A surface that mixes exposed grease with charge poses a chemical problem: a binder has to cover the hydrophobic side chains without stranding their polar neighbors away from water. This site on an actinomycete arsenate reductase is such a surface, with phenylalanine, isoleucine, valine and proline lying among acidic residues and arginines. The binder is a helical miniprotein of 79 residues.

Target sequence: MTVPEDWAPDACTLPTSDRPLRVAEFDELFTFVVRADRRAPTLLELVLRRIVEAPARDLARRENECCSFFTFQFEPLGDDVVMHIGVPPEQVGVLDALEARAARQ

Starting binder: SDEETFRQLLEAYREQGLSPQARLLRHIYEYARREMRRARRRGDRERERRVRREFGEALRQMVRPHGRRLPDEVLEALQ

The predicted pose of the binder on its target:
Amino acid sequence: MTVPEDWAPDACTLPTSDRPLRVAEFDELFTFVVRADRRAPTLLELVLRRIVEAPARDLARRENECCSFFTFQFEPLGDDVVMHIGVPPEQVGVLDALEARAARQ
Amino acid sequence: SDEETFRQLLEAYREQGLSPQARLLRHIYEYARREMRRARRRGDRERERRVRREFGEALRQMVRPHGRRLPDEVLEALQ
Repeated sequence: MTVPEDWAPDACTLPTSDRPLRVAEFDELFTFVVRADRRAPTLLELVLRRIVEAPARDLARRENECCSFFTFQFEPLGDDVVMHIGVPPEQVGVLDALEARAARQ
Repeated sequence: SDEETFRQLLEAYREQGLSPQARLLRHIYEYARREMRRARRRGDRERERRVRREFGEALRQMVRPHGRRLPDEVLEALQ
């Protein structure tokens, strides 16, 4: 079974026509990922360059508005920032898809 | 000016259907301007240089994959 090209499950309210744009936003952000750490099945941590912290927070906020099951938290780490991405157990596949896309950048 | 060159870049991205990239570039630009202004107010020249360098690196990283999709005059202005 292949990993889905996007992570937008039925639980998300983002219109279908907007999904490719949202995926592109994450893909572009992911080019600034320094390191990805899967801390648990339900928790992914992305170390991002600090220059993209503001857009990462903006994107996380907008994603959370349509996919309320995400938990996004940000923690400073020197000249970087850690983006914590959490999901409930039933959405682990969504996090798998995000991790796979981040690794491909 | 840098502002005019940057505005031209954003317009070129939007015309090529790269609105997600344009959104990210705008955020990065606004962050860099704010942080350089803050550093200048504090007399922190080292911080200002770092932010400017990081912005330049980020901009080049984002432009490189899309170079063939942008107008030549915009690409030349970024060099």

Every structure and every shift in binding described here is computed from a modelled interface, not measured. Each design alters the parent sequence, meaning the best binder found up to that point.

## Design 1: Tryptophan at 21

The binder's Q21, on helix 2, rests against target E28. What does Q21→W do?

Prediction: The change impairs binding, so the parent sequence stays. Tryptophan reaches target L21 and A24 and hydrogen-bonds to E28. These added contacts do not explain the loss, though a bulky ring may be awkward beside a carboxylate.

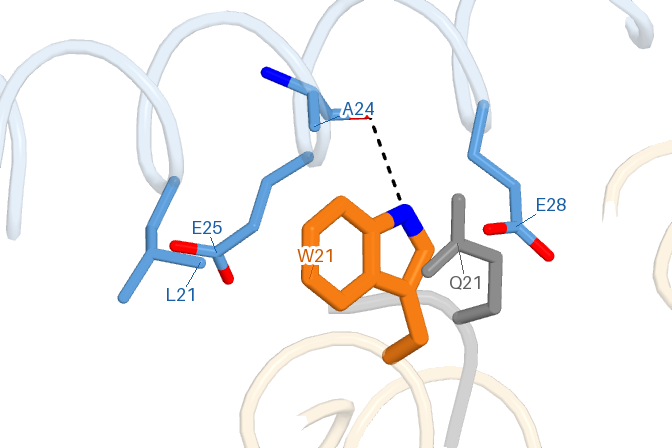
Q21→W near target L21, A24, E25 and E28, with the old side chain in gray, the new in orange and the target in blue. Throughout, dashed lines are the polar contacts of just the one model drawn; only those that persist from model to model count as bonds in the text.

## Design 2: Two histidines

Binder H27 lies against target P55 and D58, while H66, on helix 3, grazes target E28. How do H27→S and H66→N fare together?

Prediction: Binding improves, and both changes enter the parent sequence. Serine keeps only the P55 contact, and asparagine brushes target T31. Elsewhere, binder R50 and E57 form salt bridges with target D79 and R49, respectively. Smaller side chains may let the helices settle better, but neither change can be credited alone.

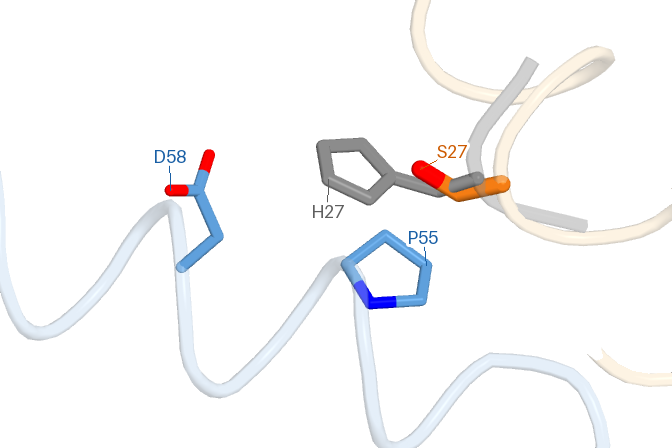
H27→S beside target P55 and D58.

## Design 3: Two methionines

Binder L24 sits against target E28, F32 and P55, and E54 only skims target R49 and I51. What follows from L24→M with E54→M?

Prediction: Binding is essentially unchanged, and neither is kept. M24 adds target L29 and V52, and M54 leans on I51. Those gains may be offset by losses, including the salt bridge from binder R23 to target D58.

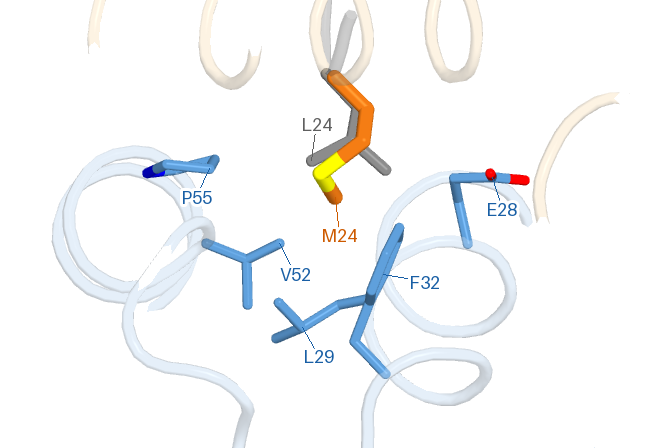
L24→M among target E28, L29, F32, V52 and P55.

## Design 4: A hydroxyl at 55

Binder F55, on helix 3, makes only glancing contact with target I51. What happens with F55→Y?

Prediction: This single change severely impairs binding and is dropped. The model finds no reliable placement for the binder, so there are no new contacts to read. F55 may support the binder's own fold, in a space unsuited to a hydroxyl.

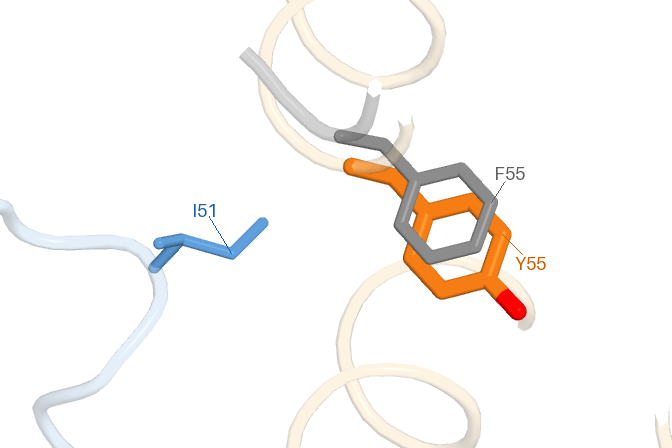
The F55→Y change, with target I51.

## Design 5: Methionine at 24 alone

Binder L24 still touches target E28, F32 and P55. What does L24→M do by itself?

Prediction: On its own it impairs binding, and leucine stays. Methionine again reaches target L29 and V52, but binder Q21 loses a hydrogen bond to target E28 and binder R50 its salt bridge to D79. A longer reach seems to cost polar contacts elsewhere.

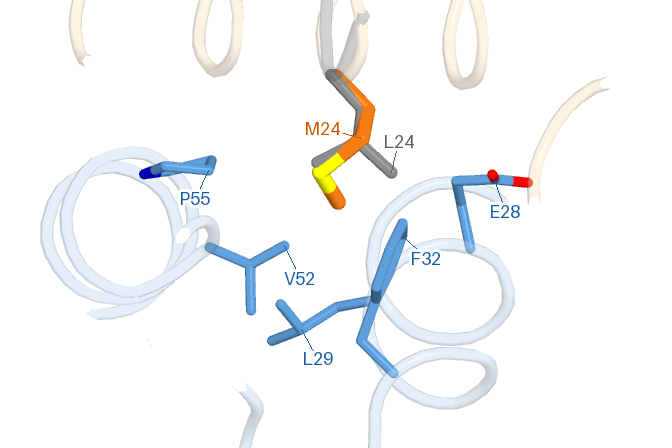
L24→M with target E28, L29, F32, V52 and P55.

## Design 6: Positions 24 and 68

Binder R68 forms a salt bridge with target E28, which L24 also touches along with F32 and P55. What comes of L24→Y and R68→H?

Prediction: Binding is greatly impaired, and both are discarded. Tyrosine hydrogen-bonds to the backbone of target E25 but leaves F32, while histidine makes no lasting contact. The binder's salt bridges to D58 and D79 also vanish. Either the larger ring or the missing charge could be responsible.

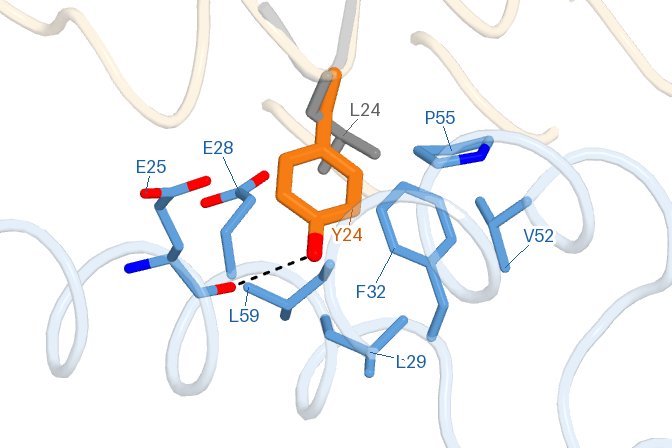
L24→Y near target E25, E28, L29, F32 and P55.

## Design 7: Positions 23, 24 and 55

Binder R23 pairs with target E25 and D58, despite the like charge of nearby R62. Binder L24 meets E28, F32 and P55, and F55 grazes I51. How does the trio R23→A, L24→M and F55→L behave?

Prediction: The trio sharply impairs binding and is set aside. The binder shifts position: A23 and L55 hold no contact, M24 touches only target E25 and E28, and helix 2 lets go of P55 and I51. Losing a charged anchor and a possible internal support together could account for the slip.

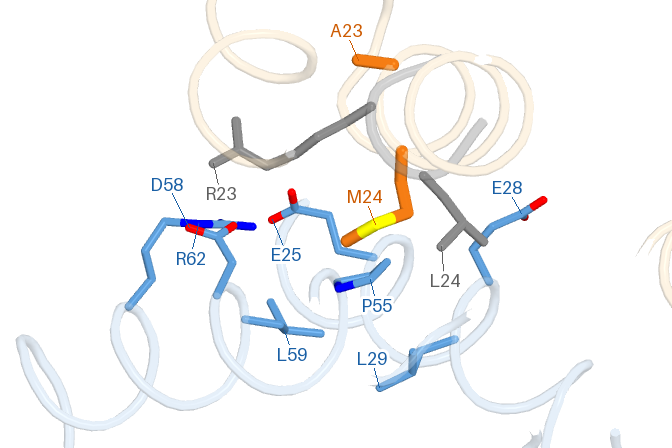
L24→M and R23→A near target E25, E28, P55, D58 and R62.

## Design 8: Histidine at 65

Binder P65, on helix 3, has no consistent contact with the target. What is the effect of P65→H?

Prediction: The change improves binding and joins the parent sequence. Histidine lies against target E28 and T31 and hydrogen-bonds to E28 and Q105. Binder N66 now bonds to E28 too, although Q21 stops doing so and L24 loses target F32. A ring that can donate and accept hydrogen bonds likely suits this polar edge, and removing proline may also relax the helix.

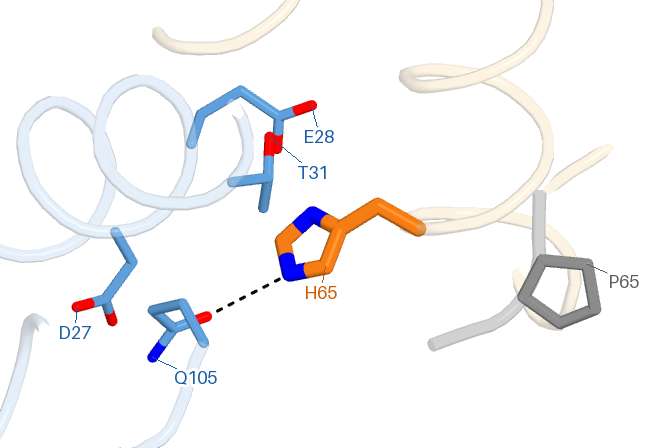
P65→H near target D27, E28, T31 and Q105, with the old binder laid onto the new pose.

## Design 9: Positions 24 and 34

Binder L24 now touches target E28 and P55, and R34 just reaches target A54. What about L24→E with R34→K?

Prediction: Binding is heavily impaired, so neither stays. Lysine finds no partner, and the glutamate keeps P55 but sits close to target E28. Repulsion between the two acids is a plausible cause, though the changes are not separated here.

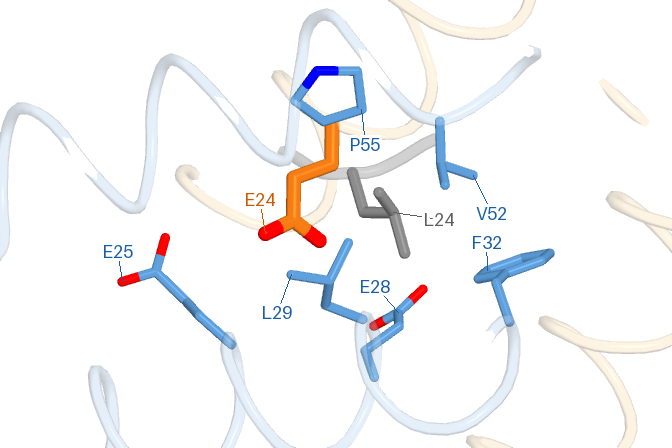
L24→E among target E25, E28, F32 and P55.

## Design 10: Two isoleucines

Binder L24 contacts target E28 and P55, while F55 skims I51. Where do L24→I and F55→I lead?

Prediction: The pair strongly impairs binding and is not retained. I24 loses target P55, and I55 still only skims I51. Both positions remain hydrophobic, so shape is the likely issue: isoleucine branches near the backbone, fills space differently and favors helices less than leucine does.

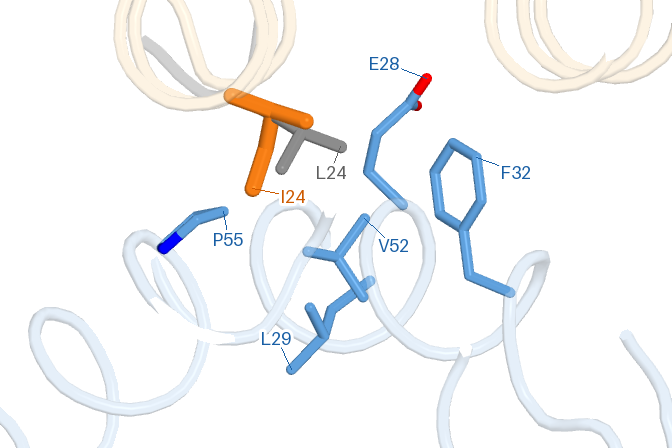
L24→I with target E28, L29, F32, V52 and P55.

## Design 11: Lysine at 58

Binder A58 nestles against target F32 and I51. How does A58→K affect binding?

Prediction: It impairs binding by a wide margin, and alanine remains. Lysine keeps both contacts but brings its positive charge near target R49, while binder H65 loses its hydrogen bond to E28. This spot probably favors a small, uncharged side chain.

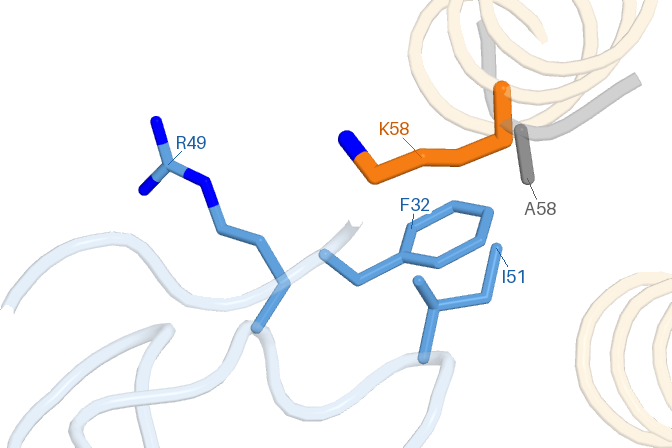
A58→K beside target F32, R49 and I51.

## Design 12: Two leucines

Binder S27 touches target P55, and I28 covers target F32, I51 and V52. What do S27→L and I28→L produce?

Prediction: Binding is badly impaired, and the parent sequence stands. L27 takes over F32 and V52, while L28 touches I51 and P55. Binder R23 loses its salt bridge to target E25, suggesting that the rearranged packing displaces helix 2.

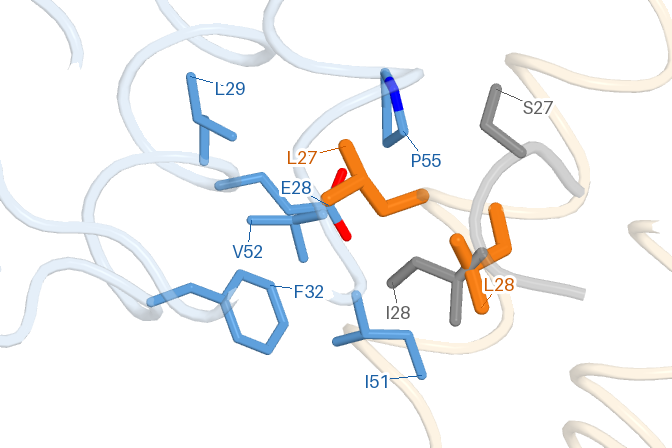
I28→L and S27→L near target F32, I51, V52 and P55.

## Design 13: Three changes on helix 3

Binder R50 and F55 lightly touch target D79 and I51, respectively, and H65 hydrogen-bonds to E28 and Q105. What is the result of R50→H, F55→G and H65→S?

Prediction: Together they impair binding drastically, and none is kept. H50 and G55 retain the faint contacts, but serine only brushes target T31, forfeiting both hydrogen bonds. Glycine may also loosen the helix and leave a cavity, so the cause could be shared.

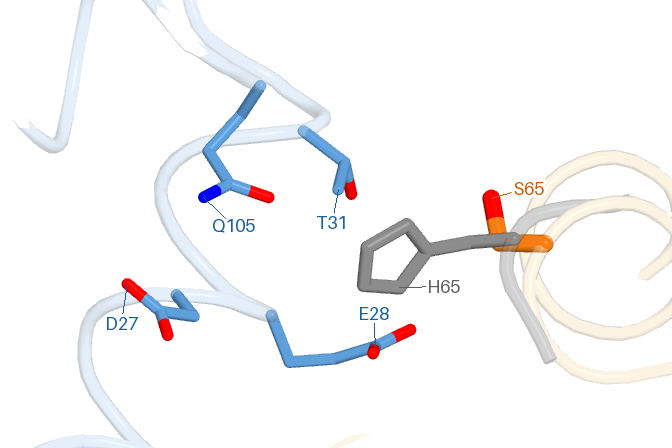
H65→S near target D27, E28, T31 and Q105.

## Design 14: Positions 24, 57 and 65

Binder L24 meets target E28 and P55, E57 grazes R49, and H65 bonds to E28 and Q105. How do L24→F, E57→V and H65→Y perform?

Prediction: This combination impairs binding and goes no further. Phenylalanine adds target L29, F32 and V52, while valine has no stable contact. Tyrosine preserves the hydrogen bond to Q105 but not the one to E28, a loss that may outweigh the extra hydrophobic coverage.

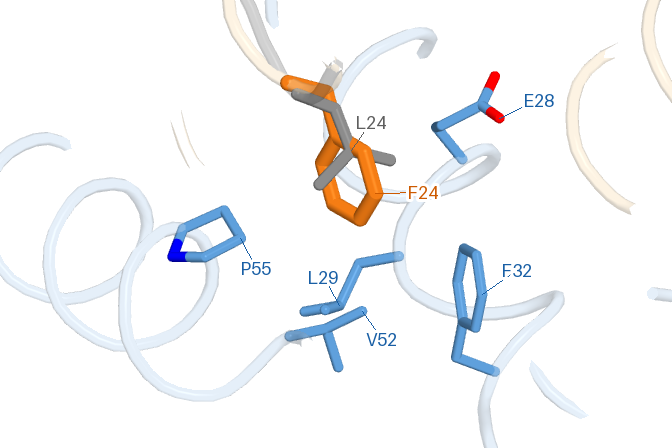
L24→F among target E28, L29, F32, V52 and P55.

## Design 15: Positions 31, 34 and 57

Binder Y31 rests on target I51, while R34 and E57 make marginal contact with A54 and R49, respectively. What happens with Y31→I, R34→K and E57→H?

Prediction: Binding holds about level, and the parent sequence is unchanged. Isoleucine touches target A54 in place of I51, and the other two make no persistent contact. These outer positions appear fairly tolerant.

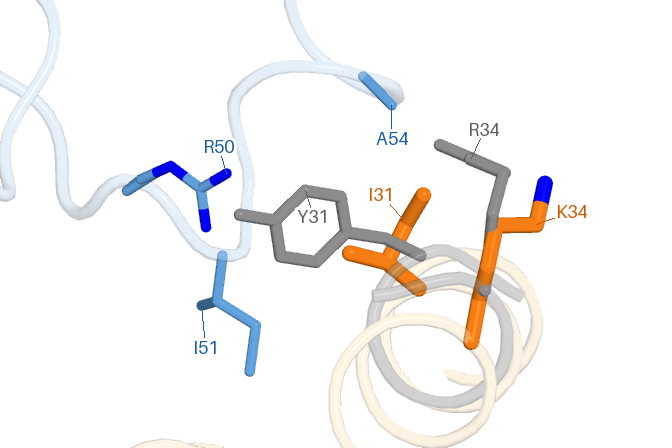
Y31→I and R34→K near target R50, I51 and A54.

## Design 16: Rings at 21 and 27

Binder Q21 lies against target E28, and S27 against P55. What is the effect of Q21→H with S27→F?

Prediction: The two changes impair binding and are left behind. Histidine hydrogen-bonds to target E28 and phenylalanine spreads over A54, P55 and D58, but binder H65 loses its bond to Q105. As in designs 2 and 12, the version with serine at 27 does better, hinting that bulk there is costly.

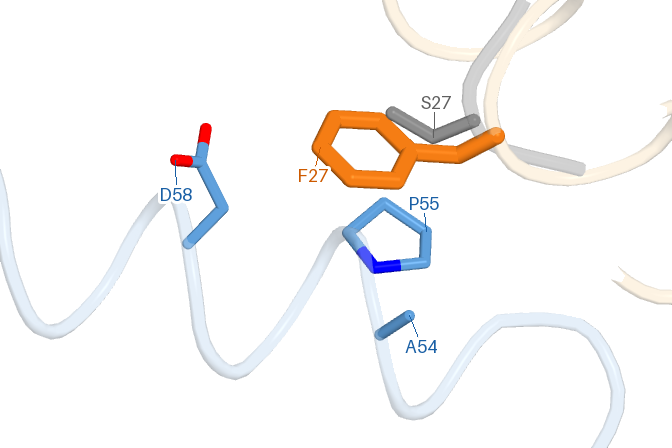
S27→F beside target A54, P55 and D58.

## Design 17: Lysine at 21

Binder Q21 touches the acidic target residue E28. What does Q21→K bring?

Prediction: Binding stays much the same, so glutamine is retained. Lysine forms a salt bridge with target E28, but binder M62 and N66 lose their contacts with that residue. One interaction seems simply to replace others.

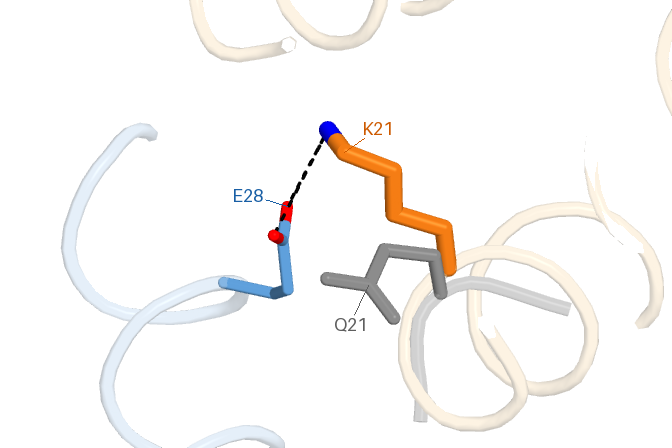
Q21→K next to target E28.

## Design 18: Positions 23, 54 and 66

Binder R23 bridges target E25 and D58, E54 skims I51, and N66 hydrogen-bonds to E28. How do R23→A, E54→F and N66→D turn out?

Prediction: They impair binding severely and are all dropped. No trustworthy pose emerges, so any explanation rests on the parent sequence. Alanine cannot make the salt bridges, and aspartate would put a negative charge where a hydrogen-bond donor faced target E28.

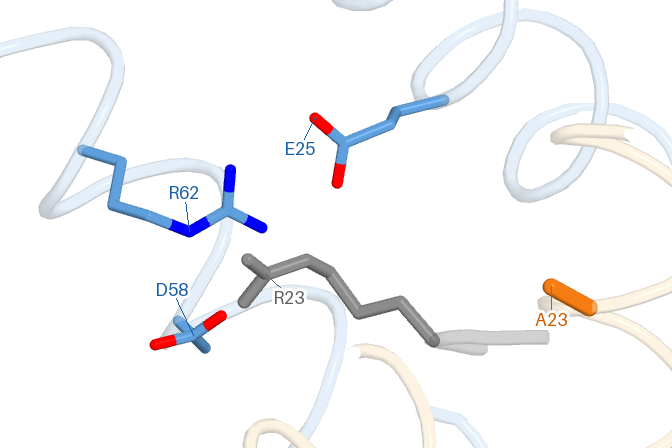
R23→A near target E25, D58 and R62, with the variant laid onto the earlier design's pose.

## Design 19: Positions 26, 34 and 61

Binder R26 has no regular target contact, R34 grazes target A54, and Q61 lies against T31 and F32. What do R26→E, R34→E and Q61→K do?

Prediction: This set improves binding, and all three are carried forward. Lysine keeps both contacts and hydrogen-bonds to the backbone of target T31, while neither glutamate engages the target steadily. The lysine or the altered surface charge may help, but glutamine makes that same bond in several other designs, so the contacts leave the cause open.

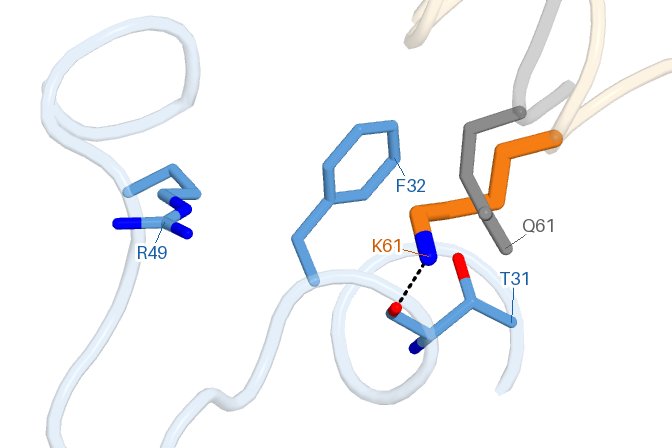
Q61→K near target T31, F32 and R49.

## What the target wants

Design 19 is the best overall, with a confidently modelled interface and predicted binding far better than the start. It carries R26→E, H27→S, R34→E, Q61→K, P65→H and H66→N.

Final binder: SDEETFRQLLEAYREQGLSPQARLLESIYEYAREEMRRARRRGDRERERRVRREFGEALRKMVRHNGRRLPDEVLEALQ

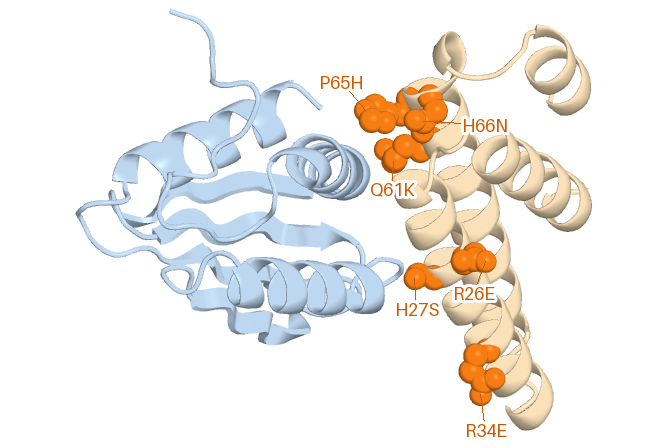
The final complex, with the target in pale blue, the binder in pale orange and side chains that differ from the start as orange spheres.

The predictions favor a closely fitted hydrophobic center. Binder L24 and I28 cover the patch formed by target F32, I51, V52 and P55, backed by Y31, M62 and a small A58. No replacement for leucine at 24 improves predicted binding, even when it touches more of the target. Serine appears to suit binder position 27, although it is never tested alone.

Around that center, the predictions favor polar partners for the target's acids. Binder R23 pairs with E25 and D58, beside P20, which rests on target L21, A24 and E25. Binder Q21, H65 and N66 hydrogen-bond to E28, with H65 also reaching Q105, and K61 bonds to the backbone of T31. Histidine at 65 is the one gain traced to a single change.

The models argue against acids facing target E28, a long cation at binder position 58, large rings at 21 or 27, and removing binder R23, though several of these warnings come from combined changes. They also favor leaving binder F55 alone: it hardly meets the target, yet every design that replaces it is predicted to bind far worse.